Target, a DUF6197 family protein from Nonomuraea: MITDTTDLTLTPAAAALAVADLIERQGLARDHYYDRDHPLPPRQAPLCLLGAIAAVCGYPPDAWAYDADARTPSWRLALDTADALIDWLALDHDEAYTESLGRWSDERDATTVAAELRDFATGVLSS

Starting design, a 69-residue minibinder: SFFGLSPEELSAIIMKALNTIDFTEKQIKAILKMLEEAGIDEKELEKVRQAANKKIKEIADEEEAAAAQ

Co-folded model of the target and the binder:
């Protein structure tokens, strides 16, 4: 029997809430998908926003740098979540994720990023 | 470099093409393979991969919508 190897977060709003909790627990990394000097494995280290999105979807934090399978439902959720946040924040969809969403989070602290993620999720669920 | 272009110039041309041309998934994967074999700067290749993944997701979404009809 094949078990689901991902613990699917079904919507971008749910993913964003999980990401907010994760970065508040572990901290927010900047300029890298995860803190490369941290003594724990990458998923348990401070993560950047993109890295945390990948992690809650069951991927290595640096999956954005590689040719991950865009047809896999869990990776499509990561892409959908990033795209929805880009829309919410009025960022440029024509830029690479690291140049739009990554730069946005690199300029902010963990508390601000987590609050914005929760505002996004609340906005989606209230509409 | 490819065709006398710097890695940055090549990635910019490819990024613009991905944003404006309706490539097939097979064509997108061929473009990525070409860039990998050319040894393009890894930072530039990351950008193209992100754009390519976004386009492949859009293709998958369209196929699922059509199949649901």
């Amino acid at each position: 029997m094949i078990t689901d190897t991902t613990d699917l977060t079904l919507t971008p709003a749910a993913a964003a809430l999980a990401v907010a909790d994760l970065i508040e627990r572990q901290g927010l990394a900047r300029d890298h998908y995860y803190d490369r000097d941290h003594p724990l494995p990458p998923r348990q280290a401070p993560l950047c926003l993109l890295g945390a999105i990948a992690a809650v979807c069951g991927y290595p934090p640096d999956a954005w740098a590689y040719d991950a399978d865009a047809r896999t439902p869990s990776w499509r959720l990561a892409l959908d979540t990033a795209d929805a946040l880009i829309d919410w924040l009025a960022l440029d969809h024509d830029e690479a994720y690291t140049e739009s969403l990554g730069r946005w989070s690199d300029e902010r602290d963990a508390t601000t990023v987590a609050a914005e993620l929760r505002d996004f999720a609340t906005g989606v669920l209230s509409s | 470099s490819f065709f006398g272009l710097s890695p940055e110039e090549l990635s910019a041309i490819i990024m613009k093409a991905l944003n404006t041309i309706d490539f097939t998934e097979k064509q997108i994967k061929a473009i990525l393979k070409m860039l990998e074999e050319a040894g393009i700067d890894e930072k530039e290749l990351e950008k193209v991969r992100q754009a390519a993944n976004k386009k492949i997701k859009e293709i998958a979404d369209e196929e699922e919508a059509a199949a649901a009809q």

The site spanned helices and loops of the target. It included a stretch from W64 to A70 with Y33 nearby, the basic R71 and R76, the hydrophobic W75 and L79, the acidic D80 and D83, and a segment from H93 to E99. The binder met it mainly with helix 3, along with N19 from helix 1 and E25 from helix 2. Every structure and binding effect described here was predicted by computation, and none was measured.

## Trial 1: D61E

What D61E did, basically, was reduce predicted binding. In helix 3, the binder's D61 had formed a salt bridge with target R76 while lying near the like charge of target D80. Glutamate kept that charge on a longer side chain, which may have worsened the repulsion, but the variant could not be placed reliably enough to tell. The starting design remained the running best.

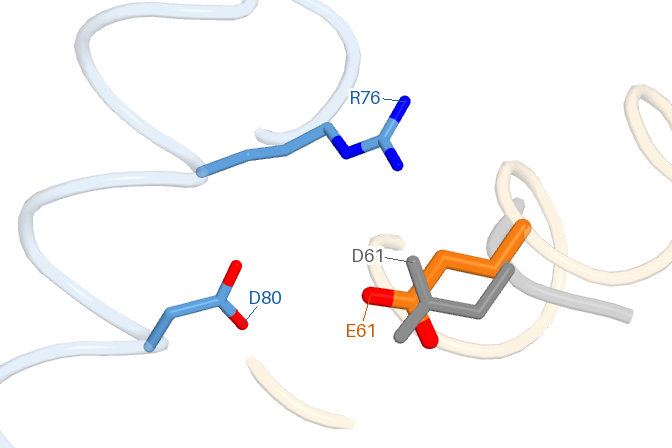
D61E, with the old side chain in gray, the new one in orange, and target R76 and D80 in blue. Only one of the repeated predictions is pictured each time, with dashes for its possible hydrogen bonds; the text counts only contacts that most of the models share.

## Trial 2: N53Q

The predicted verdict on N53Q was neutral. The binder's N53, in helix 3, had rested against target L79. The longer glutamine kept that contact and added hydrogen bonds to the target's W75 and Y66 backbone. Elsewhere, hydrogen bonds from binder Q50 to target T98 and from binder K54 to target H93 were lost, perhaps cancelling the benefit. The substitution was not kept.

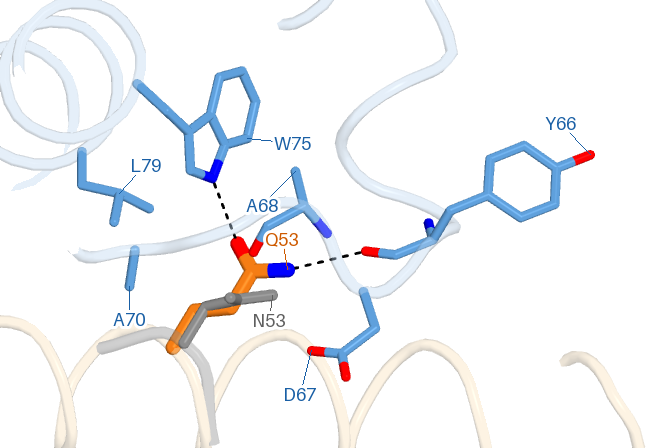
N53Q among target Y66, D67, A68, A70, W75 and L79.

## Trial 3: E25D and A60I

With E25D and A60I, the binder's modelled hold was neither tighter nor looser. In helix 2, the shorter D25 kept the salt bridge to target R71 but no longer packed against it. In helix 3, I60 reached target A70 and R76 as well as R71, which alanine had already touched. The changes may have offset each other or mattered little, and neither was carried forward.

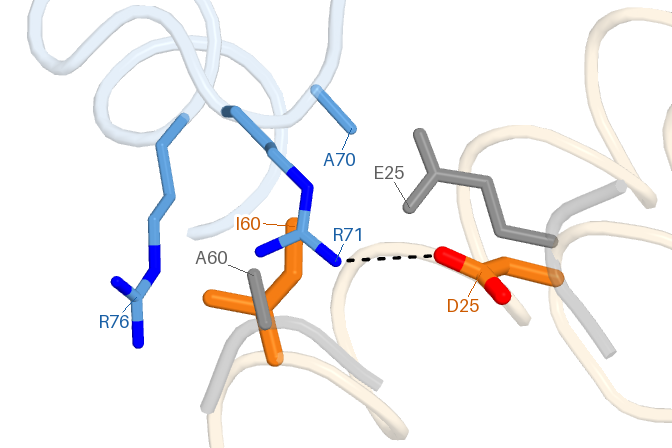
E25D and A60I beside target A70, R71 and R76.

## Trial 4: K47R and Q50M

What K47R and Q50M did together was weaken predicted binding, so both were dropped. In helix 3, binder K47 had lain against target A96 and paired with target E99. Binder Q50 had hydrogen-bonded to the target backbone at W64, Y97 and T98, and to the T98 side chain. Methionine lacks the amide needed for that network, a plausible cause, although the new contacts were uncertain and K47R may have contributed.

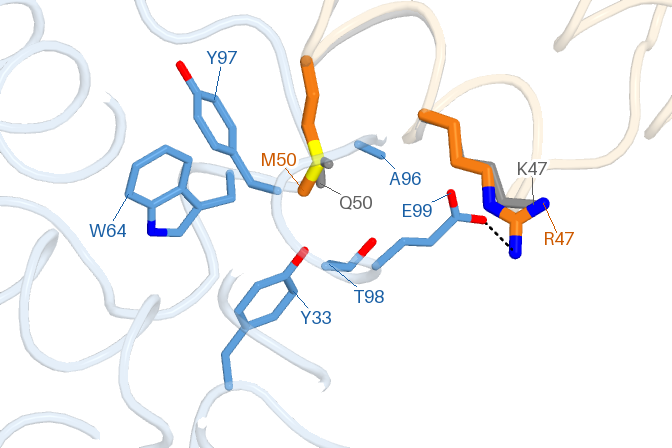
K47R and Q50M with target W64, A96, Y97, T98 and E99.

## Trial 5: N19E and K57R

For N19E with K57R, the computed verdict was a loss, and the running best stood. Binder N19 had touched target D94, while K57 in helix 3 had lain along target L79 and formed salt bridges with target D80 and D83. No dependable arrangement emerged for the variant. An acid beside D94 could have been repelled, or the broader arginine could have fitted poorly where lysine had sat.

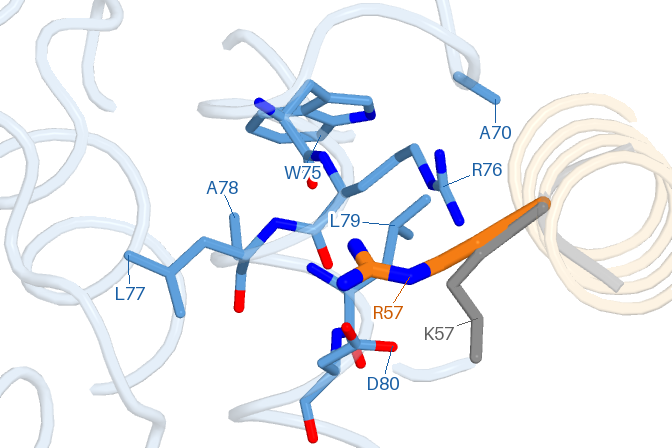
K57R laid onto the earlier design's pose, near target R76, L79 and D80.

## Trial 6: Q50N and D61E

The change to Q50N and D61E left the predicted hold far looser, with the binder's position unresolved, and it was discarded. D61E, beside target R76 and D80, had done less harm alone, which suggested that Q50N added to the damage. Asparagine has the same amide as glutamine but is a carbon shorter, so it may have fallen short of the target backbone at W64, Y97 and T98.

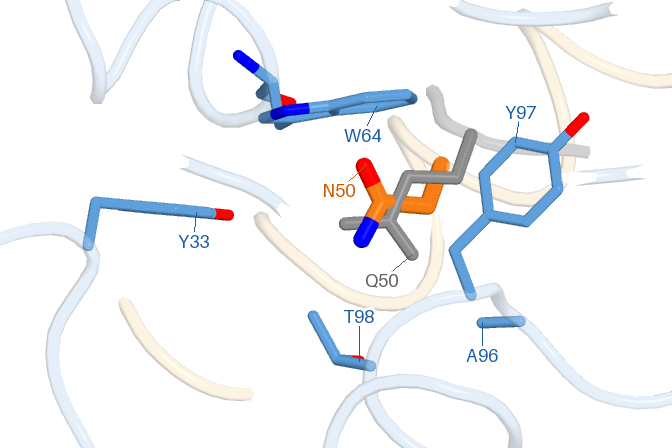
Q50N with target Y33, W64, A96, Y97 and T98.

## Trial 7: I59W and D61Y

In short, I59W and D61Y reduced expected binding, and neither was retained. In helix 3, binder I59 had only grazed target R71, and binder D61 had paired with target R76. Tyrosine removed both that charge pairing and the like charge near target D80. The large aromatic rings may have crowded this end of the interface, but the modelled complex was too uncertain to show it.

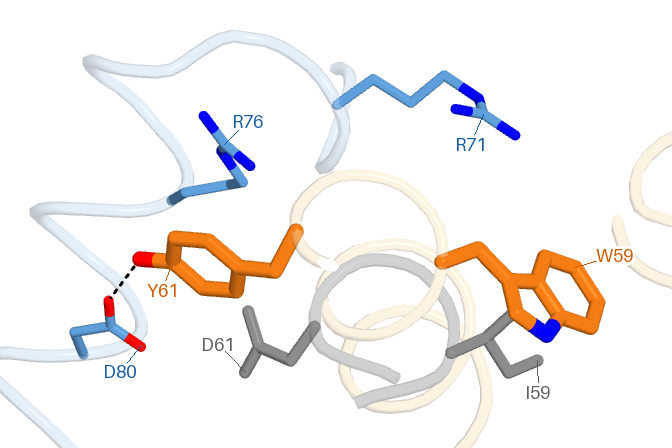
I59W and D61Y near target R71, R76 and D80.

## Trial 8: N19D and E64L

The verdict on N19D with E64L was a large predicted loss, and the pair was set aside. N19D put a negative charge where helix 1 had touched target D94. E64L removed the helix 3 carboxylate that had formed a salt bridge with target R76. Either could have spoiled the charge match between the proteins, and there was no trustworthy placement to help separate them.

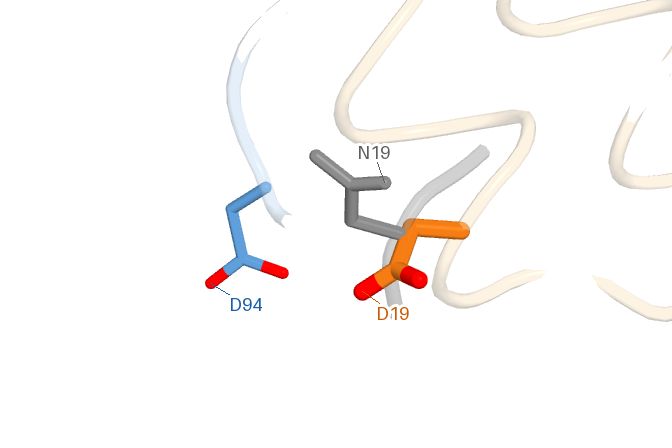
N19D next to target D94.

## Trial 9: E46F and K54I

After E46F and K54I, both in helix 3, the computed hold was far looser, and the running best was unchanged. Binder E46 had hydrogen-bonded to target Y33 and touched target A65. Binder K54 had paired with the target's D83, hydrogen-bonded to its H93 and leaned on its Y97. The variant's contacts could not be assigned, but neither hydrophobic replacement could supply those polar bonds, which may explain the drop.

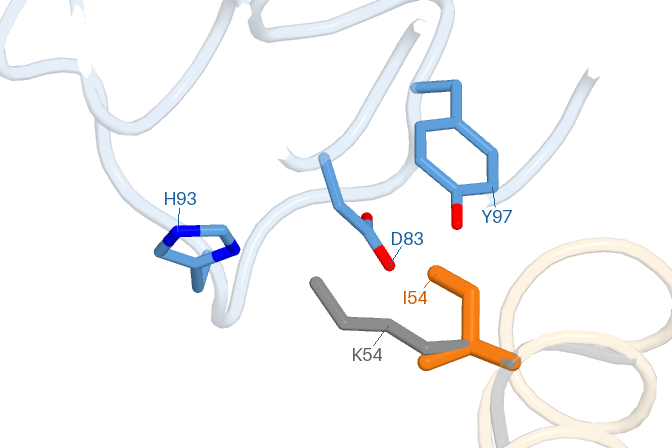
K54I laid onto the earlier design's pose, with target D83, H93 and Y97.

## Trial 10: E46T

What E46T did was boost predicted binding, and the variant became the running best. Threonine kept this helix 3 position against target A65 but gave up the hydrogen bond to target Y33, so the contacts alone did not explain the gain. A compact, neutral side chain may simply have cost less to hold at the interface than a flexible, charged one.

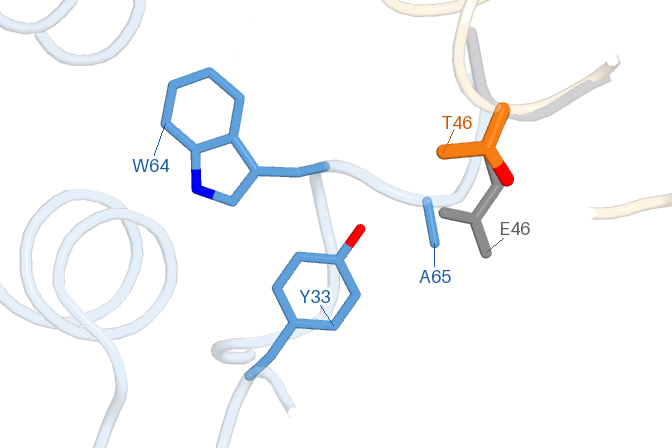
E46T beside target Y33, W64 and A65.

## Trial 11: A51V and D61A

For A51V with D61A, the predicted verdict was a gain, and both joined E46T in the running best. In helix 3, V51 reached target A96, where alanine had made no steady contact. A61 only brushed target R76, giving up the salt bridge but also removing the like charge near target D80. Contacts of binder M15 with target A96 and binder N53 with target A70 disappeared. The new packing, the relief of repulsion or both could have outweighed those losses.

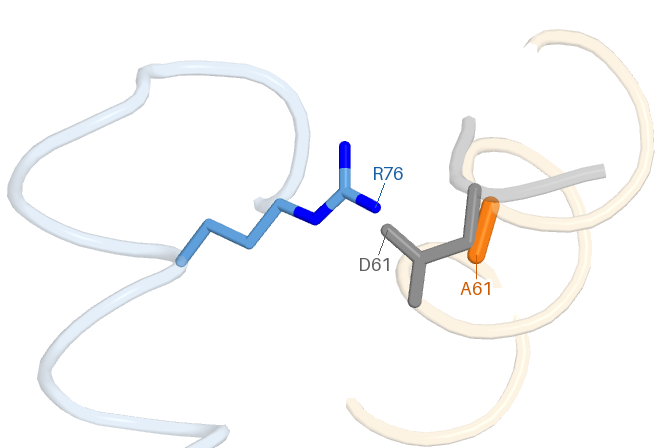
D61A next to target R76.

## Trial 12: E25T and K57Q

With E25T and K57Q, the modelled hold became far looser, and neither was kept. Binder E25 had been salt-bridged to target R71, and binder K57 to target D80 and D83. The neutral replacements could not form these pairs, and the binder found no well-defined position. Lost charge attraction was the likely cause, though the share belonging to each substitution was unknown.

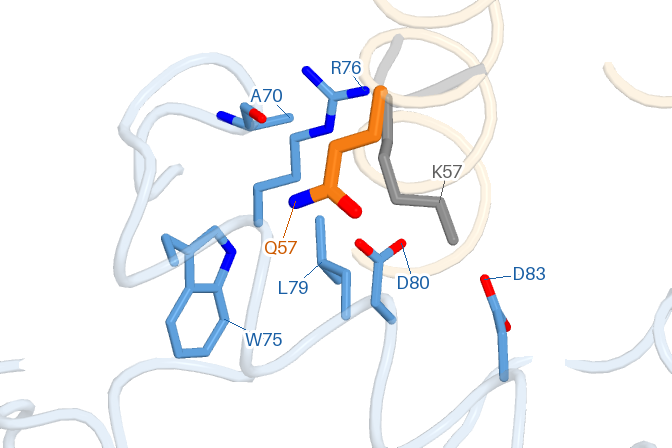
K57Q laid onto the earlier design's pose, near target R76, L79, D80 and D83.

## Trial 13: R49Q

What R49Q did, basically, was lower predicted binding, so arginine stayed. From helix 3, R49 had hydrogen-bonded to the target's A65 backbone and lain across its Y66 and D67. Glutamine barely reached these residues. Binder T46 gained a hydrogen bond to that backbone and binder N53 regained contact with target A70, but this apparently did not make up for arginine's reach and charge.

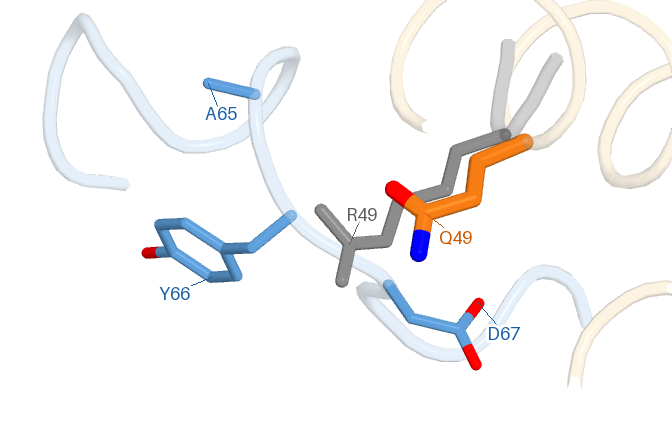
R49Q beside target A65, Y66 and D67.

## Trial 14: A60V

The computed verdict on A60V was neutral, and alanine was retained. Both side chains sat against target R71 from helix 3, and the larger valine found no new partner. Together with the isoleucine in trial 3, this suggested that the position tolerated extra aliphatic bulk without profiting from it.

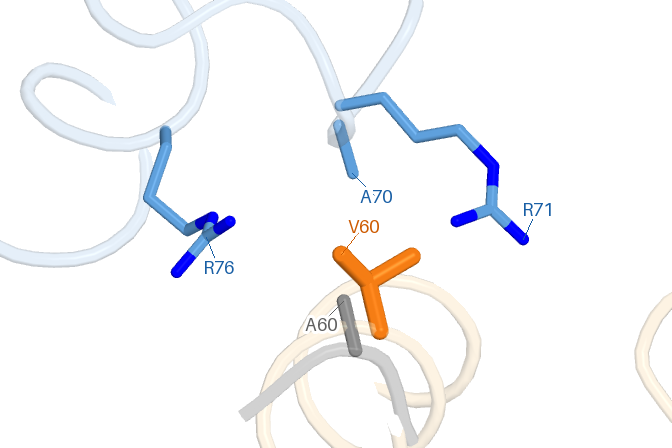
A60V near target A70, R71 and R76.

## Trial 15: L32I and E64D

The change to L32I and E64D left the expected hold about the same, and it was not adopted. In helix 2, L32 had only skimmed target D67, and isoleucine made no lasting contact. Binder D64 preserved the salt bridge to target R76, while binder T46 gained a hydrogen bond to the target's A65 backbone. At binder position 64, charge seemed to matter more than length.

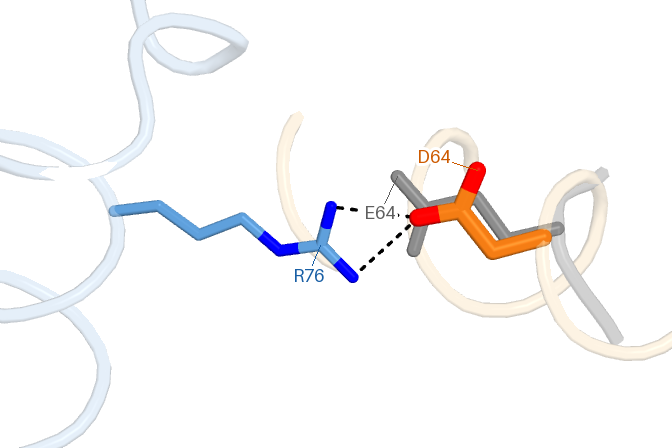
E64D next to target R76.

## Trial 16: Q50T and E64K

What Q50T and E64K did was cut predicted binding sharply, and both were rejected. The binder took up a different pose in which neither new residue made steady contact with the target. Threonine was probably too short for glutamine's bonds to the target's W64, Y97 and T98, and lysine put a positive charge where an acid had paired with target R76. Either could have displaced the binder.

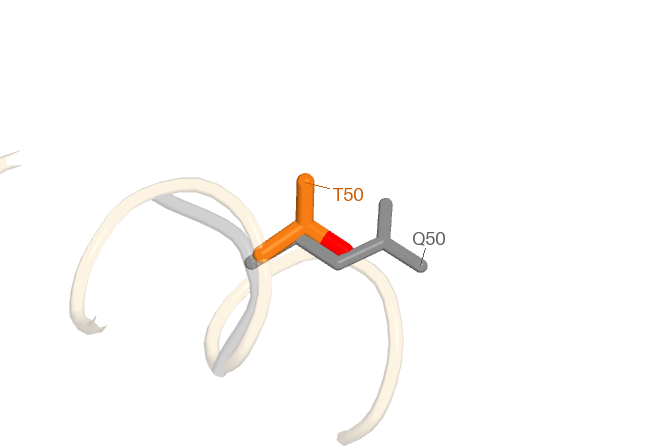
Q50T with the old binder laid onto the new pose, and no target residue close enough to be drawn.

## Trial 17: N53Q and K54R

The verdict on N53Q with K54R was a predicted gain, and both entered the running best. Binder N53 had made only glancing contacts, whereas Q53 hydrogen-bonded to the target's W75 and the backbone of its Y66 and A68, and rested on its L79. Next door in helix 3, R54 kept lysine's contacts with target D83, Y97 and the H93 backbone, and added a hydrogen bond to the target's E95 backbone. N53Q alone had been neutral in the starting design, so the gain may have come from arginine, from the pairing, or from glutamine fitting better after the intervening substitutions.

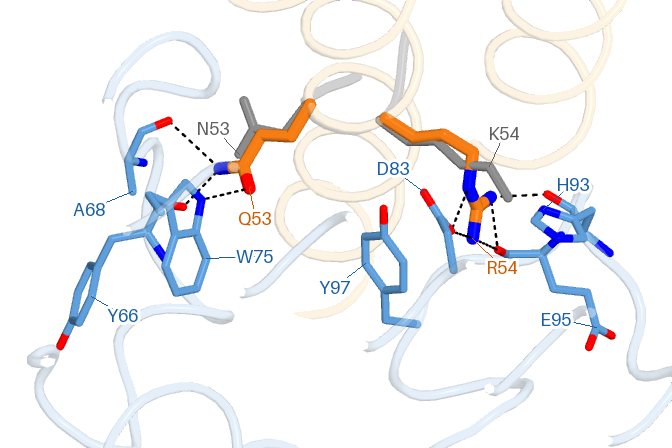
N53Q and K54R among target Y66, A68, W75, D83, H93, E95 and Y97.

## The final design

The overall best carried E46T, A51V, N53Q, K54R and D61A. It was predicted to bind far better than the starting design, with a confidently modelled interface.

Final sequence: SFFGLSPEELSAIIMKALNTIDFTEKQIKAILKMLEEAGIDEKELTKVRQVAQRKIKEIAAEEEAAAAQ

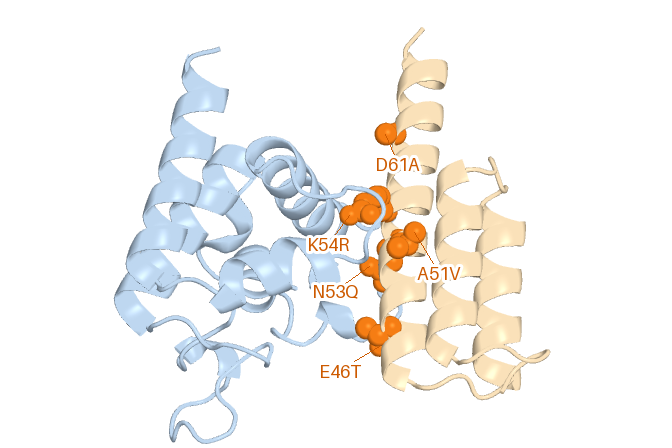
The whole final complex, with the target in pale blue, the binder in pale orange and the side chains that differ from the start as orange spheres.

## What the target wanted

The predictions favored a binder whose helix 3 reached the target backbone with long polar side chains: glutamine at 50 and, as a pair, glutamine at 53 and arginine at 54. Arginine at binder position 49, lying across target Y66 and D67, did better than glutamine. Compact residues suited the neighboring positions, with threonine at 46 against target A65 and valine at 51 against target A96, although valine was only tested together with alanine at 61.

The favored designs also matched the site's charges, with binder R54 facing target D83, binder K57 facing target D80 and D83, binder E25 and E63 facing target R71, and either acid at binder position 64 facing target R76. Binder position 61, close to both target R76 and D80, was small and neutral in the best design.

The predictions argued against glutamate at binder position 61, and extra bulk at 60 brought no benefit. On the less direct evidence of paired substitutions, they also disfavored replacing binder Q50, placing an acid at 19 beside target D94, adding aromatic rings at 46, 59 or 61, and removing the charge at 25, 54, 57 or 64.